# Mutating a nanobody against a Pseudoalteromonas adhesin domain

Glycine, the residue with no side chain, recurs across one surface of an adhesin domain-containing protein from Pseudoalteromonas. Four Gly-Val-Gly loops present exposed backbone and small hydrophobic knobs, with acidic residues on the neighbouring strands. This surface was the target for a nanobody.

Target sequence: MKKVALVLALSAAAMTAQAEESKTITASFPSNSLAELEVDIAVGKIDLQTYNGDTIEVEILVEPKESDSWFGKPDVSEATLNSNTSGDKLSLEINSDDYELSWQVKVPVNLALDVEVGVGKIDIQDLNNSADLEVGVGKIKIETTTTDFKKVSLDSGVGKTAMSGFGNVETSEKSMVGSTTDYRGQGQYSIDAEVGVGNIRLRRD

Starting nanobody: QVQLVESGGGLVQPGRSLRLSCAASGYKHPLYYAAWYRQAPGKQRELVASIIVDDSTNYADSVKGRFTISRDNGKNTVYLQMNSLKPEDTAVYYCNVLSDRYWGQGTQVTVSS

Predicted complex (target, then binder):
Amino acid sequence: MKKVALVLALSAAAMTAQAEESKTITASFPSNSLAELEVDIAVGKIDLQTYNGDTIEVEILVEPKESDSWFGKPDVSEATLNSNTSGDKLSLEINSDDYELSWQVKVPVNLALDVEVGVGKIDIQDLNNSADLEVGVGKIKIETTTTDFKKVSLDSGVGKTAMSGFGNVETSEKSMVGSTTDYRGQGQYSIDAEVGVGNIRLRRD
Amino acid sequence: QVQLVESGGGLVQPGRSLRLSCAASGYKHPLYYAAWYRQAPGKQRELVASIIVDDSTNYADSVKGRFTISRDNGKNTVYLQMNSLKPEDTAVYYCNVLSDRYWGQGTQVTVSS
Repeated sequence: MKKVALVLALSAAAMTAQAEESKTITASFPSNSLAELEVDIAVGKIDLQTYNGDTIEVEILVEPKESDSWFGKPDVSEATLNSNTSGDKLSLEINSDDYELSWQVKVPVNLALDVEVGVGKIDIQDLNNSADLEVGVGKIKIETTTTDFKKVSLDSGVGKTAMSGFGNVETSEKSMVGSTTDYRGQGQYSIDAEVGVGNIRLRRD
Repeated sequence: QVQLVESGGGLVQPGRSLRLSCAASGYKHPLYYAAWYRQAPGKQRELVASIIVDDSTNYADSVKGRFTISRDNGKNTVYLQMNSLKPEDTAVYYCNVLSDRYWGQGTQVTVSS
């Protein structure tokens, strides 16, 4: 029985498995036939930046969630990015809910966004299109250089909502602990952002 | 496609109990935030009870001590146990998941002699 000989047999496969406390997935998608990007994340965060370009660029750091069971510990090497195109919508998600994810996304400005996060946060840097955003527990933060929107609706079941850099914003306490912010303007695009527990902020720079 | 279906409403006498259920189908995540609202005739919809991820609960003052919200994430179902019902509790009761996004069709609760 040779534990030392097993080191050489493990160095290719076992170093990959044992060295992989995290995994980085990268992907690039042409956007020329698309009008919408949809992302679904069970646990984690997404940092999304809009830009003038014609590809969707995705980088995902995959980390295991904690598990009490030796057999229940997720293997990050098995994480894969599932993509599906239906009509003009690209839908992206990781193949399992057992990971903690950190997404970095560059998306062309001509795409509307539909982003769902179960636990964590959505951070959008320079929103220039319509967005439909949900977080179960956590935060939504939106920054924009867009001068106006057609409609903005921010709603938190427990927590705060705020919209700054625009005139005539209506923010009210909803029930005892929640918040709603509503705005109508002269722009082209609409934002609908909702958090079950947590905060939403939209700011014009 | 998320659908919420409420059940368990009805006509009851004051002092009696009802249990409302709301089954959520098509929702991909656990019910991290769930709530019951109600709307009496001629009044605005108001929060009755909510429950969040750590099982913390929140209740309207008018129902505190009489109503209990609970959930079963294994069945994607939220419940409202309503004890010691009063005529003032008469309303349509709505299930809500994820803040203002998903709502059920409502179930009528009528408390009268």

All structures and binding outcomes described here were computed, and none was measured. Residues are numbered sequentially along each chain, without an antibody numbering scheme.

Initially, the nanobody's Tyr32 and Tyr33 in CDR1 and Ile52 and Val53 in CDR2 lay against the glycine-rich loops, while CDR3 met the acidic strands. Each design was made from, and compared with, the best one so far, called the reference.

## L98P

The CDR3 mutation L98P was predicted to be severely damaging. Leu98 had rested against the target's Glu134, whereas the proline design could not be placed reliably. Proline shortens the side chain and removes a backbone NH, and either change may have disturbed the base of the loop.

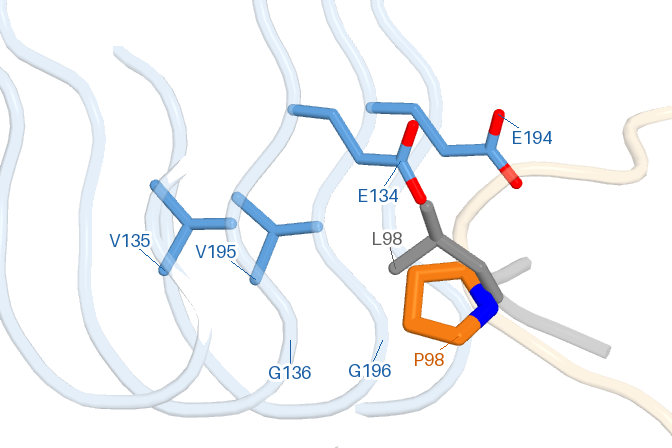
L98P near target Glu134 and Val195, with the old side chain in gray, the new one in orange and target residues in blue. Only one of the repeated predictions is pictured each time, with dashes for its possible hydrogen bonds; the text goes by what most predictions agree on, which may be fewer bonds.

## V53L and Y102F

Together, V53L in CDR2 and Y102F in CDR3 gave a large predicted loss. Val53 had touched the target's Val137, and Tyr102 had both contacted and hydrogen-bonded to its Glu134. Leucine adds bulk and phenylalanine lacks the hydroxyl, but no dependable complex emerged to show which mattered.

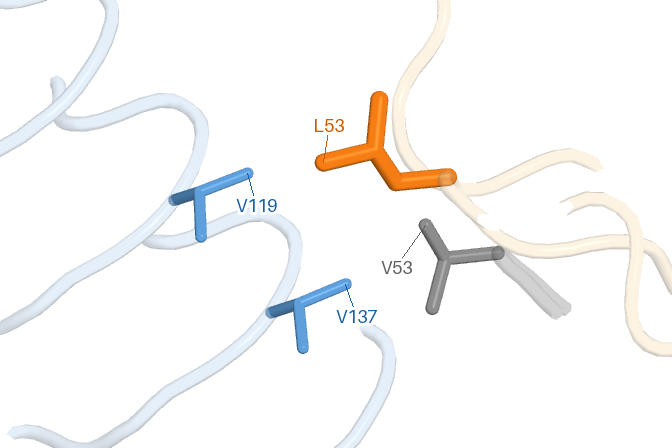
V53L beside target Val119 and Val137.

## L98D

L98D was expected to reduce affinity sharply. It put a carboxylate where leucine had lain against the target's Glu134, and the binding orientation became uncertain. Lost hydrophobic contact and repulsion between the two acids are plausible causes.

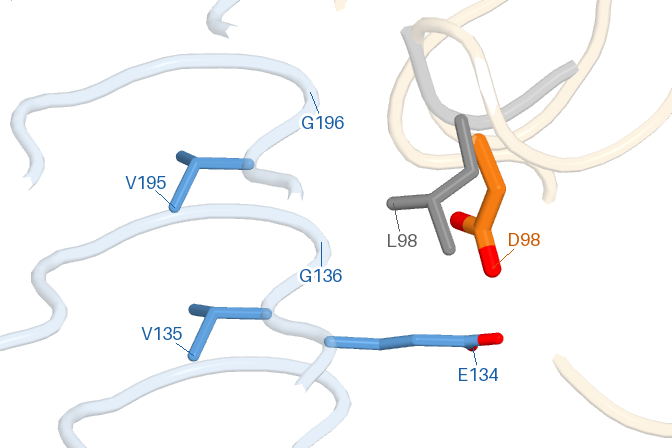
L98D near target Glu134, Val135 and Gly136.

## H29N and D100H

The pair H29N, in CDR1, and D100H, in CDR3, was predicted to be strongly deleterious. His29 had hydrogen-bonded to the target's Asp40 and touched Gly118. Asp100 had sat close to the like charges of target Asp155 and Glu194, with a backbone hydrogen bond to the latter. Removing that acid did not suffice in this combination, which yielded no credible complex.

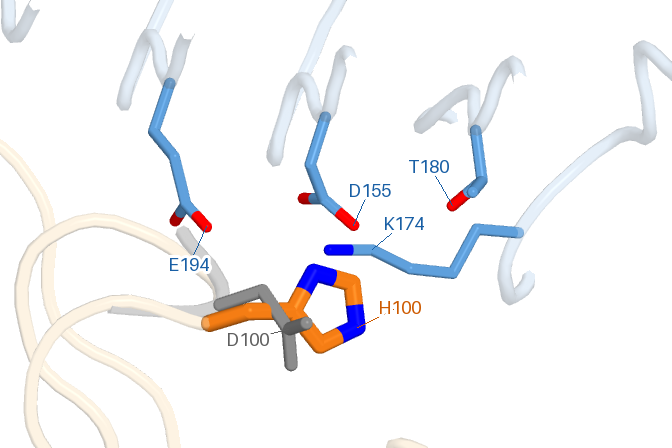
D100H near target Asp155, Lys174 and Glu194.

## S99R

A large predicted loss followed S99R in CDR3. Ser99 had hydrogen-bonded to the target's Asp155, Lys174 and Gly157 backbone, and the arginine design found no convincing orientation. A positive charge might seem to suit an acidic surface, but so long a side chain probably fitted poorly here, close to a lysine.

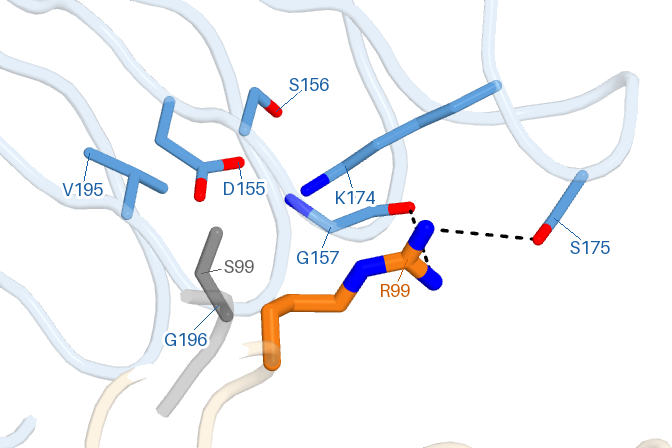
S99R among target Asp155, Gly157 and Lys174.

## I52Y

In CDR2, I52Y was predicted to be highly damaging. Ile52 had leaned on the target's Val197, and with tyrosine the modelled complex became unreliable. The aromatic ring may have been too large for a contact with a protruding valine. The starting nanobody remained the reference.

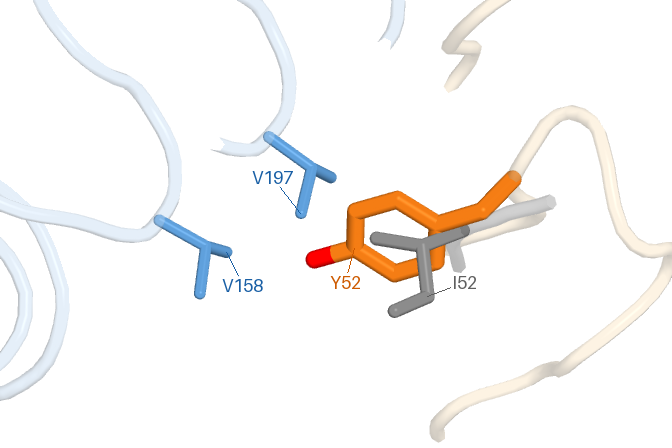
I52Y beside target Val158 and Val197.

## D100P

D100P was predicted to be advantageous, and it became the reference. The aspartate's backbone hydrogen bond disappeared, but so did its awkward approach to the target's Asp155 and Glu194. The nanobody shifted, and Pro100 settled against target Glu116.

In the new orientation, the nanobody's Tyr32 exchanged target Gly136 and Val137 for Ala42, Tyr33 picked up Gly136, and Ile52 reached Val137, while His29 left Gly118. Relief of charge repulsion and a stiffer CDR3 could both have contributed.

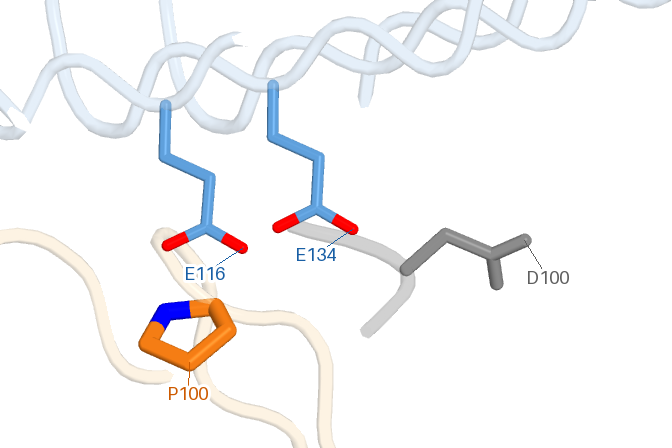
D100P with target Glu116 and Glu134, the old binder overlaid on the new pose.

## L98P on the Pro100 background

On this background, L98P was expected to reduce affinity greatly. Leu98 had moved onto the target's Glu194 and Val195, and substituting proline again left no trustworthy complex. The need for leucine's reach or backbone freedom apparently persisted despite the change of partners.

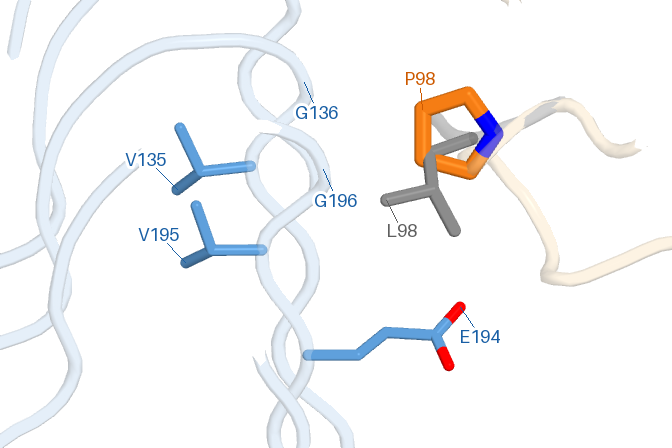
L98P near target Glu194, Val195 and Gly196.

## Y33E and S50M

Combining Y33E in CDR1 with S50M in CDR2 produced a large predicted loss. Tyr33 had covered the target's Gly136, Gly196 and Val197, whereas Ser50 only grazed Val158. Glutamate is a poor substitute for a flat ring on such a surface, and methionine may have crowded its neighbours. The design could not be positioned with confidence, and the two effects were not separated.

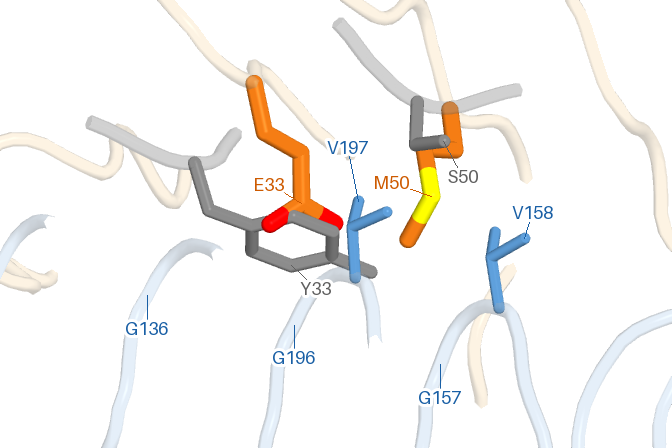
Y33E and S50M near target Val158, Gly196 and Val197.

## P100S

P100S was predicted to be deleterious, although it added hydrogen bonds. Serine gave up proline's contact with the target's Glu116 and bonded to Asp155 and Glu194. The nanobody shifted, with His29 and Tyr32 regaining their original contacts and Tyr33 losing target Gly136 and Val197. Since serine is also uncharged, proline's advantage probably went beyond removing an acid, perhaps to the loop shape it imposed.

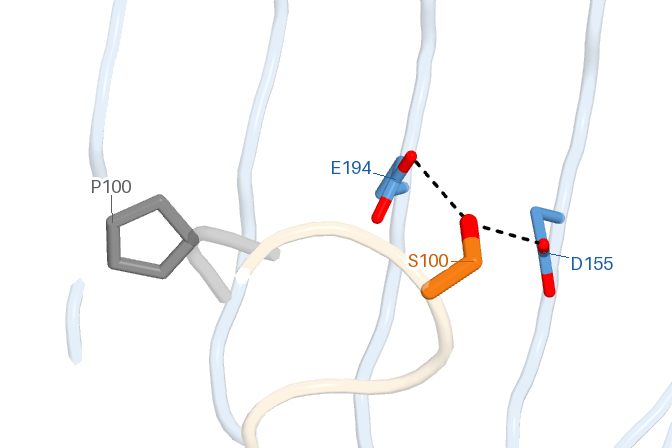
P100S with target Asp155 and Glu194, the old binder overlaid on the new pose.

## S99T and P100L

The adjacent CDR3 mutations S99T and P100L brought a predicted loss. In the reference, Ser99 hydrogen-bonded to the backbone of target Val117, Glu134 and Gly136. Thr99 lay against Glu116 instead, taking over Pro100's partner, while Leu100 scarcely reached Glu134. The nanobody's Arg101 traded a salt bridge with target Asp192 for one with Asp114, and Leu98 lost Val195. The loop seemed less well seated, though neither mutation could be singled out.

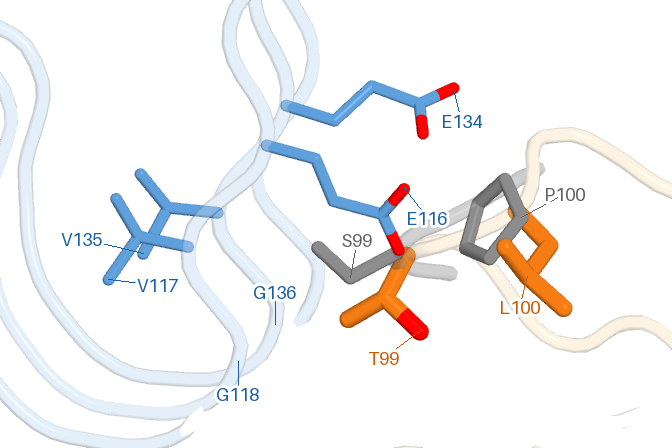
S99T and P100L near target Glu116, Val117 and Glu134.

## Y32V and I52L

Y32V in CDR1 with I52L in CDR2 was predicted to be severely deleterious. Tyr32 had spread over the target's Ala42, Gly118 and Val119, and Ile52 had spanned Val137 and Val197. No reliable arrangement was found for the mutant. Valine covers much less surface than tyrosine, and leucine branches farther from the backbone than isoleucine, so either could have spoiled the fit.

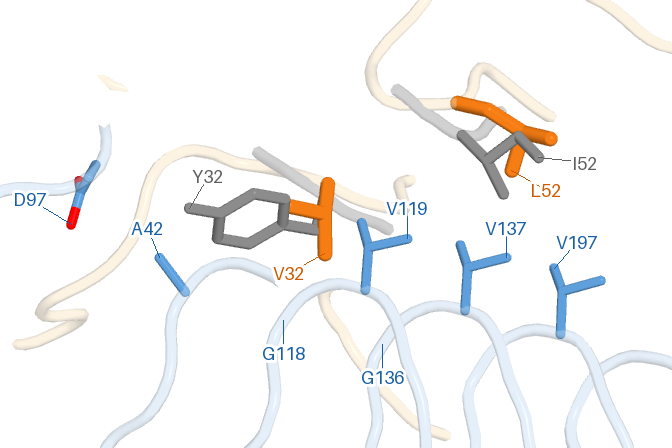
Y32V and I52L near target Ala42, Val119, Val137 and Val197.

## Y32F and I52L

Pairing Y32F with I52L was also expected to reduce affinity sharply. Phenylalanine preserved the ring that had lain over the target's Gly118 and Val119, yet the orientation was again unresolved. The shared I52L is one possible cause, but loss of the tyrosine hydroxyl was equally common to both designs.

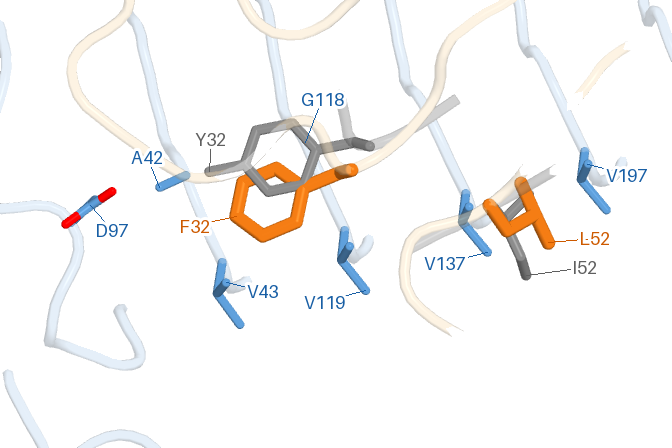
Y32F and I52L near target Gly118, Val119, Val137 and Val197.

## L98F and P100A

L98F and P100A were jointly predicted to be damaging. Leucine's contacts with the target's Glu194 and Val195, and proline's with Glu116, gave way to glancing ones. The nanobody also lost hydrogen bonds from Ser99 to target Val117 and from the Arg101 backbone to Glu134, along with Asn58's contact with Val158. A bulkier residue at 98, a more flexible one at 100, or both may have loosened the loop. D100P was still the only mutation retained.

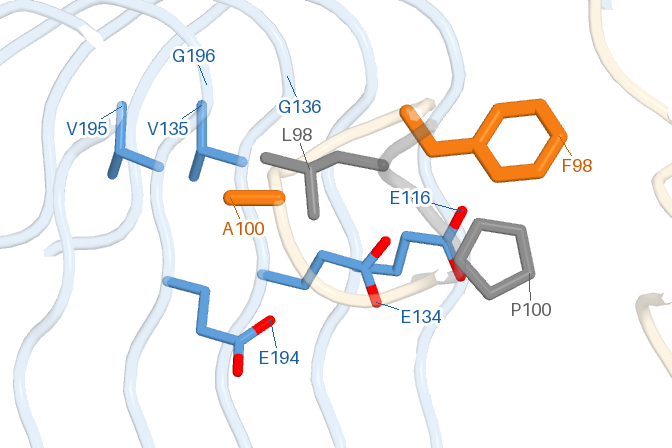
L98F and P100A near target Glu116, Glu134, Glu194 and Val195.

## S99P

S99P gave a predicted gain and was carried forward. Serine's hydrogen bonds to the target backbone were replaced by proline's contacts with Gly118 and Glu134. The nanobody's Leu98 also touched target Glu134, although Arg101 lost its salt bridges to Glu134 and Asp192. Consecutive prolines may have held CDR3 in a shape that fitted this surface well enough to outweigh the missing polar bonds.

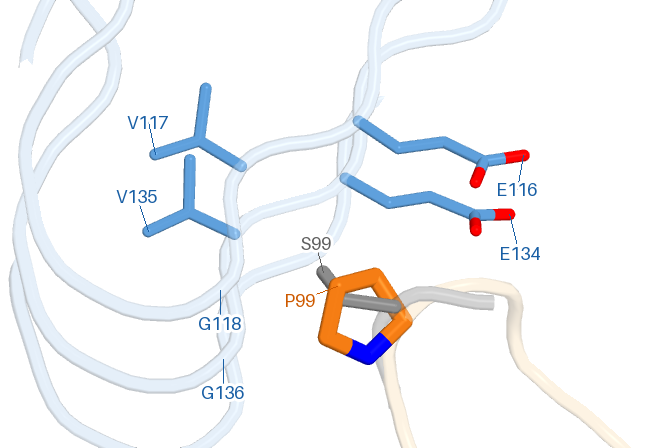
S99P beside target Val117, Gly118 and Glu134.

## Y32L and L98R

The combination of Y32L and L98R was predicted to be strongly damaging. Tyr32 had covered the target's Gly118 and Val119, and Leu98 had lain among Glu134, Glu194 and Val195. The mutations removed a flat ring and put a charge in place of a hydrophobic side chain. Either might explain why no well-defined complex remained.

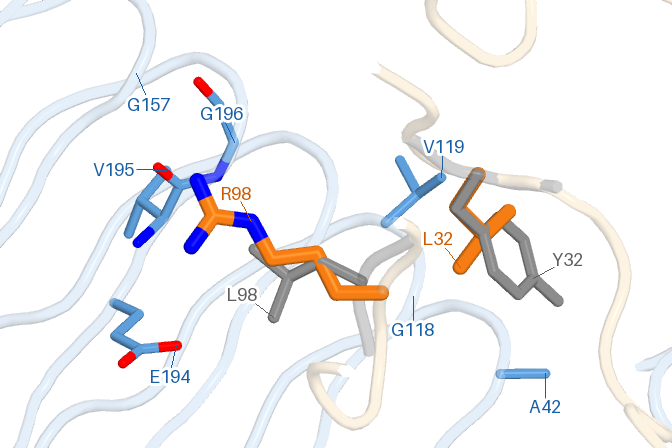
Y32L and L98R near target Gly118, Val119, Glu194 and Val195.

## I52T and R101K

I52T in CDR2 together with R101K in CDR3 was predicted to be beneficial, and this design became the reference. Threonine, branched at the beta carbon like isoleucine, still met the target's Val137 and Val197. Lysine preserved arginine's salt bridge and packing with target Glu194 and its backbone hydrogen bond to Glu134. Pro100 lost its contact with target Glu116. These contacts did not explain the gain, which could not be assigned to either mutation alone.

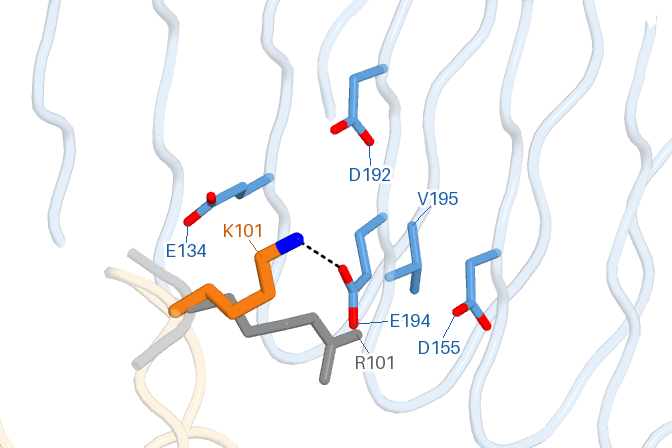
R101K near target Glu134, Asp192 and Glu194.

## L98R

On its own, L98R caused a large predicted loss. Leucine had rested on the target's Glu194 and Val195. Arginine reached Gly157 and Gly196 and formed a salt bridge with Asp155, but it also approached the positive Lys174. The nanobody shifted and, despite some new CDR1 contacts, Tyr32 lost target Ala42, Tyr33 lost Gly136 and Thr52 lost Val137. The salt bridge apparently could not repay the repulsion and displaced packing, and the mutation was not kept.

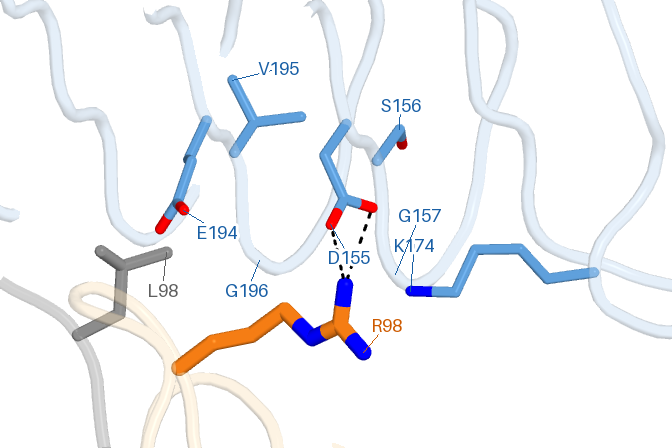
L98R among target Asp155, Lys174, Glu194 and Val195.

## The resulting nanobody

The best design carried I52T, S99P, D100P and R101K. It showed a large predicted gain over the starting nanobody, and its interface was modelled with confidence.

Final sequence: QVQLVESGGGLVQPGRSLRLSCAASGYKHPLYYAAWYRQAPGKQRELVASITVDDSTNYADSVKGRFTISRDNGKNTVYLQMNSLKPEDTAVYYCNVLPPKYWGQGTQVTVSS

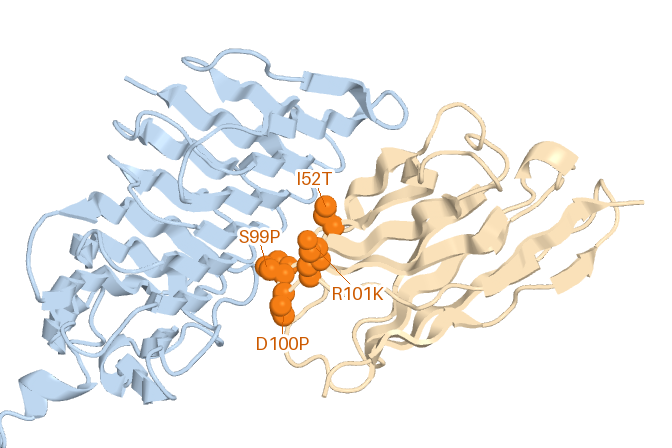
The final complex, with the target in pale blue, the nanobody in pale orange and the side chains that differ from the start as orange spheres.

## What the target asks of a binder

The predictions favored close packing over the glycine-rich loops. The nanobody's Tyr32 covered target Ala42, Gly118 and Val119, and Tyr33 covered Gly136, Gly196 and Val197. Both are best kept as tyrosine, although they were only ever mutated alongside other residues. Position 52 suited a compact, beta-branched side chain against target Val137 and Val197. At the periphery, the nanobody's Leu47, Asn58 and Asp61 met target Ser175, Val158 and Met176, respectively, but were never varied.

In CDR3, the predictions favored leucine at 98 against target Glu194 and Val195, followed by prolines at 99 and 100, the first lying on Glu116 and Gly118. Position 101 supplied a positive side chain for target Glu194 and a backbone hydrogen bond to Glu134.

The models argued against proline or charge at 98, arginine at 99, an acid at 100 and tyrosine at 52. They also gave little reason to trade packing for extra hydrogen bonds or salt bridges: on this surface, the shape and seating of the loops appeared to count for more.